Interviewer: A phenylalanine on one of the target's helices sits in the middle of this site. The target is an SseB protein N-terminal domain-containing protein from Acinetobacter, possibly just one domain of it.

Target sequence: MQNQKLELLFSKTSQQPELFSEFLNQLLISDVFCIGDDSDQSNVYFQMLETPEGEQAIPFFLSLDTLRSSFGDDLDYFIMSARDFFEMTKGAVLLLNPASDYMKEFAPDEIEFLLSLGLS

Starting 94-residue minibinder: SDEEFDEKEEEMIELLDEYEPVLADPDKKERQSRIVKRITKLHKELKKIVKKSGSEDMKERLEKPVTRLLNLFKRRAQSRRRRRRRKFELFADQ

Modelled complex:
């Protein structure tokens, strides 16, 4: 619904790599879905996953449907601007749409570069 | 100036050339990070030059190395197959 166009664009990037820049620009001005608890704005909790190499990563999703398809309906979630999410999770590895065919890992240095795309 | 843009563009391309063969090497994570940080700094400087110049040519030229880096990030993320099943195992009271 809110991010349906963004998810469609993301799915096209696997076959049309030239669209990936457009996707990232749109992501930076969009909201994302996070698993966790934001009821205390000074102490936001982000749910973690562990990679096979033992590294922790933070999942985020482009839609609630994707979150629920991947991890079920029973998890607490919240919505945040992607830019705020990237700023609050600096230094972490981030996983977009984990457990889906379209999962993308973002390394911390990649996120720093992406934040530079949004500066004018 | 055109000369300043050309020098920074060339350095960015050289860094991309250095990054590509090592982008997924688990033993070279510090080198990977240093290269990307330098590219990020150069990118910010190039954007300022493009904005001050108003040059559409420079703007178009800058798009190539940016797109190249984004594709290299995609390759790094896909260089290893990842298990889709590693999701909430630690959190589901394993």
């Amino acid at each position: 619904m809110q991010n349906q166009k963004l998810e469609l664009l993301f799915s096209k990037t696997s076959q049309q790599p030239e669209l990936f820049s457009e996707f990232l620009n749109q992501l930076l001005i969009s909201d994302v879905f996070c698993i966790g608890d934001d009821s205390d704005q000074s102490n936001v909790y982000f749910q973690m996953l562990e990679t096979p190499e033992g590294e922790q990563a933070i999942p985020f999703f482009l839609s609630l449907d994707t979150l629920r398809s991947s991890f079920g309906d029973d998890l607490d979630y919240f919505i945040m601007s992607a830019r705020d999410f990237f700023e609050m999770t600096k230094g972490a590895v981030l996983l977009l749409n984990p457990a889906s065919d379209y999962m993308k890992e973002f390394a911390p240095d990649e996120i720093e570069f992406l934040l530079s795309l949004g500066l004018s | 100036s055109d000369e300043e843009f050309d020098e920074k563009e060339e350095e960015m391309i050289e860094l991309l050339d250095e990054y590509e063969p090592v982008l997924a090497d688990p033993d070279k994570k510090e080198r990977q990070s240093r290269i990307v940080k330098r590219i990020t700094k150069l990118h910010k400087e190039l954007k300022k030059i493009v904005k001050k110049s108003g040059s559409e040519d420079m703007k178009e030229r800058l798009e190539k190395p940016v797109t190249r880096l984004l594709n290299l990030f995609k390759r790094r993320a896909q260089s290893r197959r990842r298990r889709r099943r590693r999701k909430f195992e630690l959190f589901a009271d394993q």

How do they meet?

Designer: That phenylalanine is the target's F113. The binder's second and third helices surround it, while a long tail reaches the target's strands around L49. Every structure and outcome here is computed, not measured.

Interviewer: Take the binder swap F88Y. Better, worse or a tie?

Designer: A predicted tie. In the tail, F88 rests against the target's L49 and F71. Tyrosine keeps both and adds T51, P52, L95, P98 and A99, without a clear gain. Either ring seems to suit this mostly nonpolar patch.

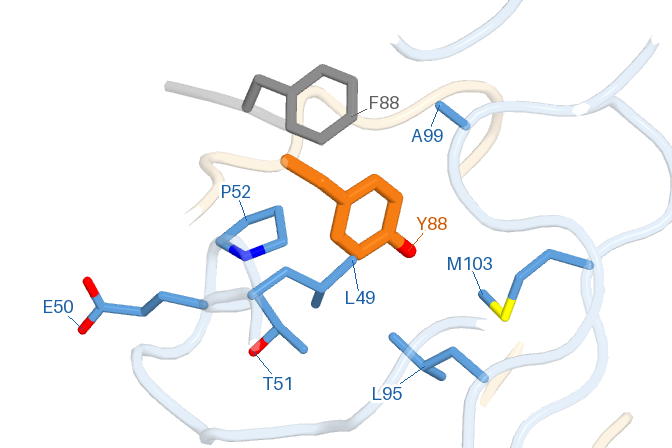
F88Y near the target's L49, T51 and L95, with the old binder overlaid on the new pose, the old side chain gray, the new orange and target residues blue. Here and below, any dashes link polar atoms that lie close in one sampled model; only those that persist from model to model count as bonds in the text.

Interviewer: Would V36S leave binding unaffected?

Designer: No, predicted binding drops. Both side chains touch the target's D109 from helix 2. The binder's Y19 and F73 gain contact with D109, while its R76 loses a salt bridge to the target's E110. Valine's nonpolar bulk may fill this spot better.

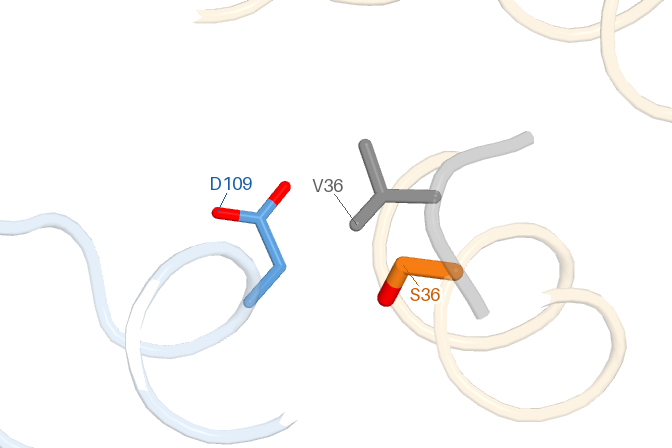
V36S beside the target's D109.

Interviewer: How would a mutant carrying L70T fare?

Designer: Likely far worse. From helix 3, leucine lies against the target's S21, L24 and F113. With threonine, the binder has no reliable placement. A shorter, more polar side chain probably cannot fill that greasy space.

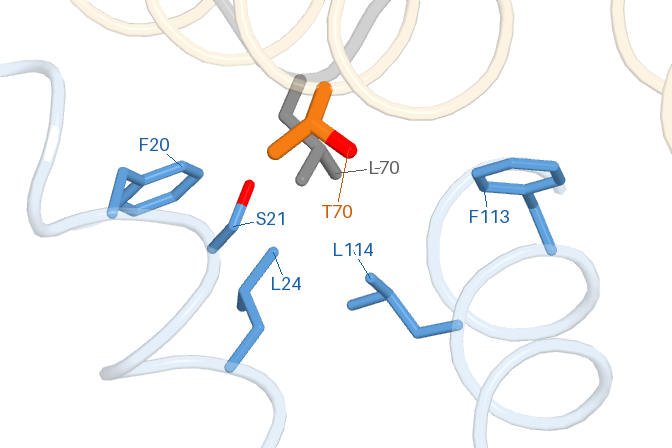
L70T near the target's S21, L24 and F113.

Interviewer: What does R82E do to affinity?

Designer: Predicted affinity holds steady. This tail arginine only grazes the target's M103, and glutamate finds no lasting partner. The binder's L70 also loses the target's S21, at no evident cost.

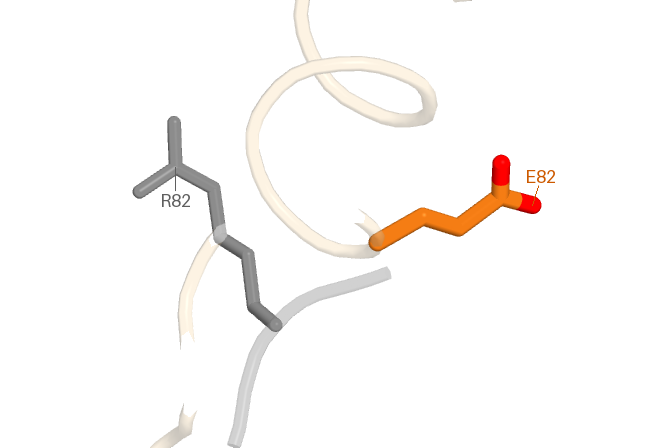
R82E, with the old binder overlaid on the new pose and no target residue close enough to draw.

Interviewer: How do you rate Q32E with L69M?

Designer: A tie in the predictions. On helix 2, position 32 gives up a faint contact with the target's D109. On helix 3, methionine meets the target's F113 as leucine does, plausibly because both are flexible and nonpolar. The binder's R76 again loses its bridge to E110, so that loss alone hardly explains V36S.

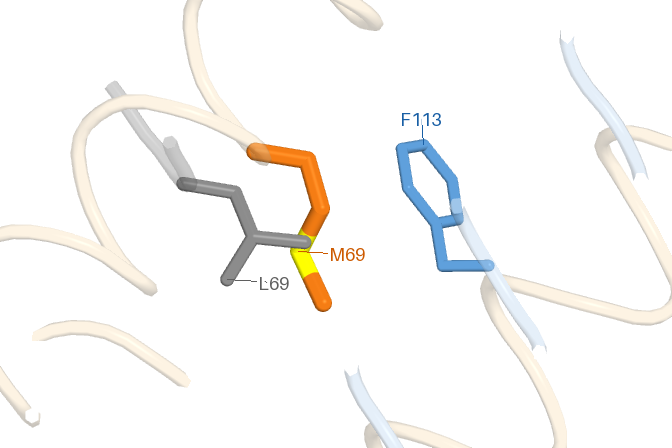
L69M beside the target's F113.

Interviewer: Is binding unchanged by K44Q with F91M?

Designer: Essentially, as modelled. Glutamine keeps lysine's helix 2 contact with the target's S116. In the tail, F91 touches the target's Q47, whereas M91 hydrogen-bonds through its backbone to Q47 and M48 and lies along L49, E50 and Q56. The contacts don't explain why that brings no gain.

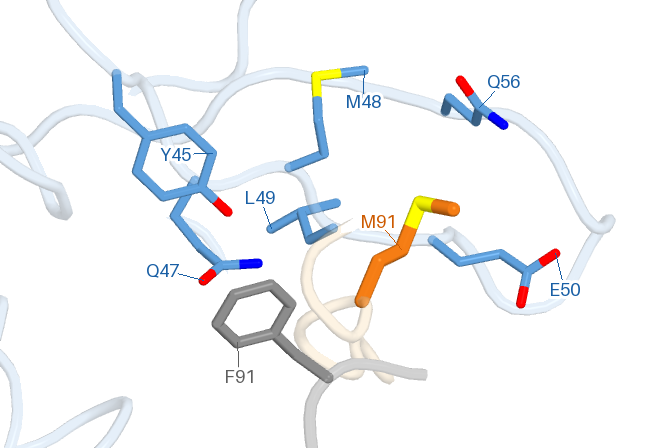
F91M near the target's Q47, M48, L49, E50 and Q56.

Interviewer: How would K51H compare with the current lead?

Designer: Likely on par. This helix 2 lysine merely brushes the target's last residue, S120, and histidine makes no persistent contact. There seems little to lose here.

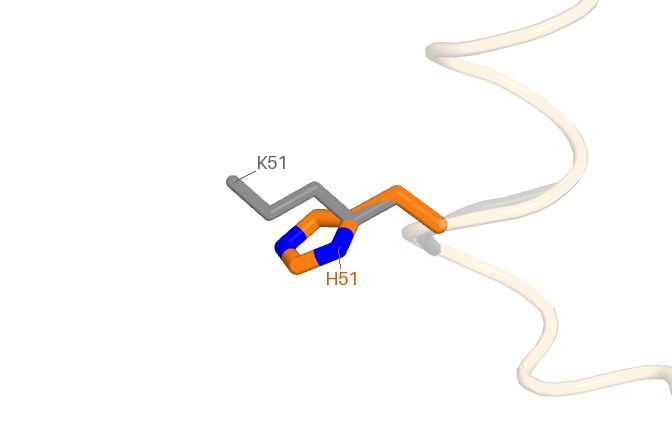
K51H, with the old binder overlaid on the new pose and no target residue near enough to show.

Interviewer: Describe the effect of R84I with R86Y.

Designer: Predicted affinity stays level. In the tail, R84 has no regular partner, and isoleucine only skims the target's T51 and E105. Tyrosine at 86 keeps the target's T51 and trades P52 for L95 and M103. The binder's R76 loses its E110 bridge too.

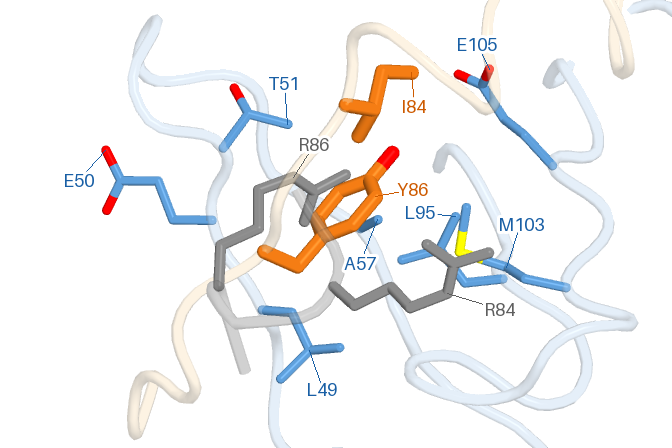
R86Y and R84I near the target's T51, L95, M103 and E105.

Interviewer: Better, worse or tied for V36E with R82K?

Designer: Far worse in the prediction, with no trustworthy binding arrangement. I suspect V36E, which puts an acid where valine touches the target's acidic D109, while position 82 already tolerates a charge reversal. Neither swap appears alone, though.

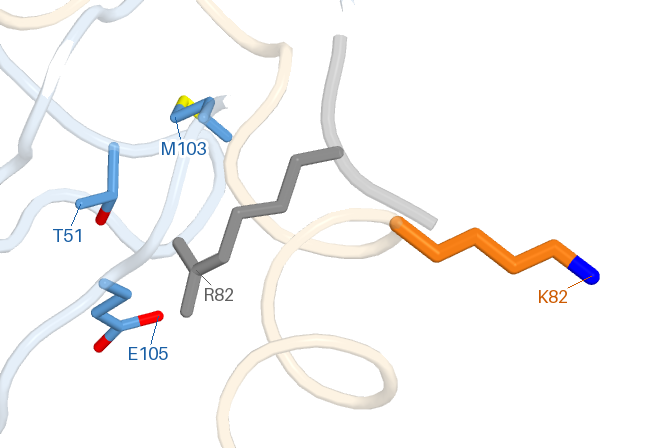
R82K near the target's T51, M103 and E105, with the mutant overlaid on the earlier design's pose.

Interviewer: Would K29E with F73Y make no difference?

Designer: No, predicted binding drops sharply, and the docking becomes uncertain. K29 on helix 2 forms a salt bridge with the target's E55, which glutamate would repel. F73 on helix 3 lies against the target's E110 and F113, where a hydroxyl may not fit. Either or both could be responsible.

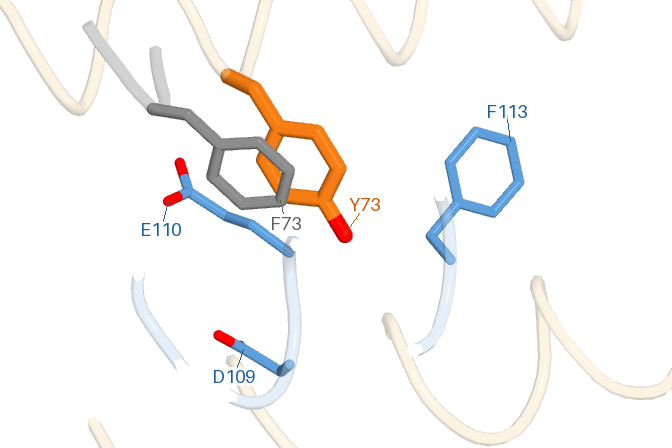
F73Y near the target's D109, E110 and F113.

Interviewer: Suppose the binder carries R84A and L90F.

Designer: It likely does worse. Alanine at 84 faintly touches the target's P52. Further along the tail, L90 contacts the target's E50, while phenylalanine instead meets I35, Q47, L49, F71 and L75. That looks attractive, so the contacts leave the decline unexplained.

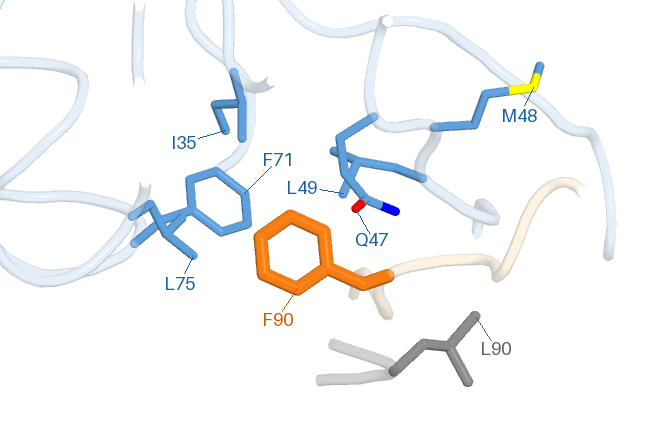
L90F near the target's I35, L49, F71 and L75, with the old binder overlaid on the new pose.

Interviewer: What happens to affinity with V66I and A77R?

Designer: Predicted affinity rises greatly, and this mutant becomes the current lead. Isoleucine keeps valine's contact with the target's F113, with a little more bulk. Just beyond helix 3, A77 hardly reaches the target's K104 and E105. Arginine lies along both, despite K104's like charge, hydrogen-bonds to E105's backbone and forms a salt bridge with E110.

The pose shifts too. The binder's P26, K29 and F73 gain the target's E55, Q56 and A107 respectively, while H43 loses F113 and L70 loses S21 and L24. Arginine plausibly suits this acidic area, but the swaps share the credit.

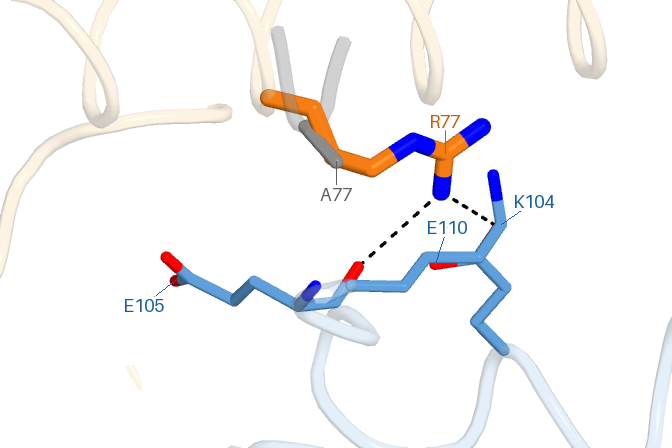
A77R beside the target's K104, E105 and E110.

Interviewer: Against that lead, how do you rate F73M?

Designer: Far worse, by prediction. The ring touches the target's A107, E110 and F113, and methionine retains only E110. A broad, flat side chain probably covers this surface better.

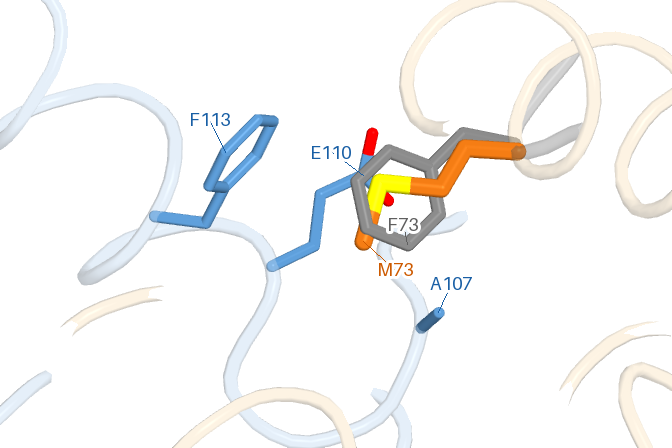
F73M near the target's A107, E110 and F113.

Interviewer: Does E89D leave binding as it is?

Designer: Yes, essentially, in the model. Both tail residues hydrogen-bond to the target's E50 backbone to backbone, which presumably makes side-chain length unimportant.

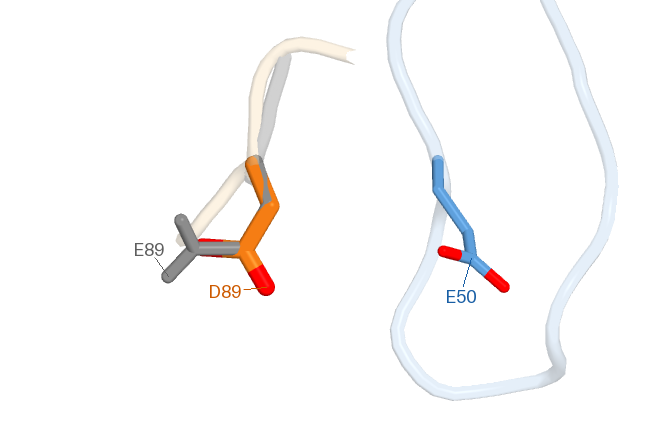
E89D beside the target's E50.

Interviewer: How would F73M fare together with D93N?

Designer: Likely worse than the current lead. Here methionine keeps the target's E110 and F113 but loses A107. Position 93 touches the target's Y45 either way, and the binder's F88 gains P98. Retaining F113 may explain the milder drop, though the contacts don't show how D93N would help.

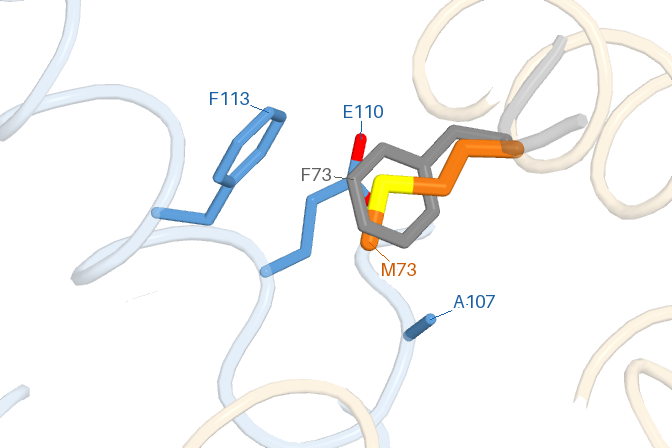
F73M, in the mutant with D93N, near the target's A107, E110 and F113.

Interviewer: And the change in affinity from K74G?

Designer: Predicted affinity rises, making this the current lead. In the previous lead, this helix 3 lysine has no stable partner, and glycine just grazes the target's F20. The pose shifts again: the binder's H43 regains F113 and L70 regains S21 and L24, while the P26–E55, K29–Q56 and F73–A107 contacts go. Removing a long side chain may let the helix settle closer.

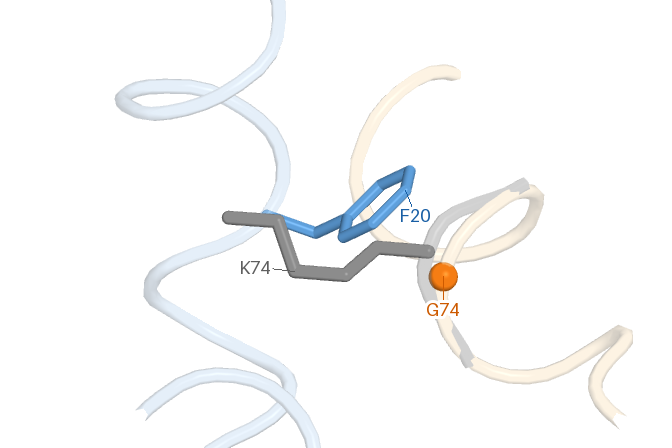
K74G near the target's F20, with the old binder overlaid on the new pose.

Interviewer: Which design is best overall?

Designer: The one carrying V66I, A77R and K74G. It is predicted to bind far better than the start, with a confidently modelled interface.

Final sequence: SDEEFDEKEEEMIELLDEYEPVLADPDKKERQSRIVKRITKLHKELKKIVKKSGSEDMKERLEKPITRLLNLFGRRRQSRRRRRRRKFELFADQ

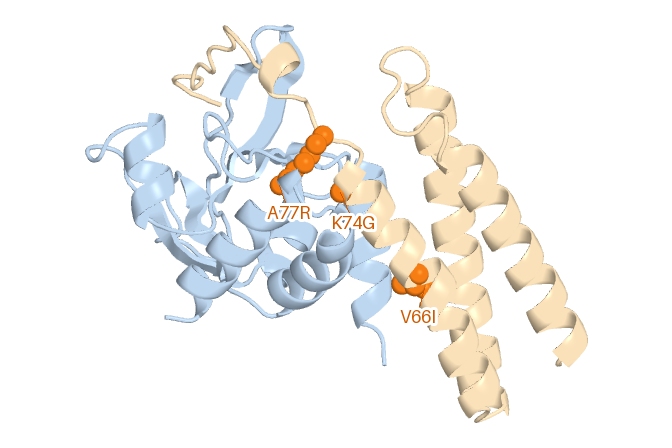
The final complex, with the target pale blue, the binder pale orange and side chains that differ from the start as orange spheres.

Interviewer: What does this target want from a binder?

Designer: The predictions favor a nonpolar collar around the target's F113, including the binder's I66, L69, L70 and F73. Leucine at 70 and phenylalanine at 73 look especially important. They favor valine at 36 against the target's D109, and glycine over lysine at 74. Arginine at 77, alongside I66, is favored too, although in the final pose it meets the target's F10, T13 and Y102, leaving the E110 salt bridge to the binder's R76.

The tail contributes a ring at 88 against the target's L49 and F71, plus backbone hydrogen bonds from 89 and 91, and it tolerates many swaps. The predictions argue against small polar residues at 36 and 70, methionine at 73 and, less certainly, acids facing the target's D109 or E55. Extra contacts alone don't promise better predicted binding.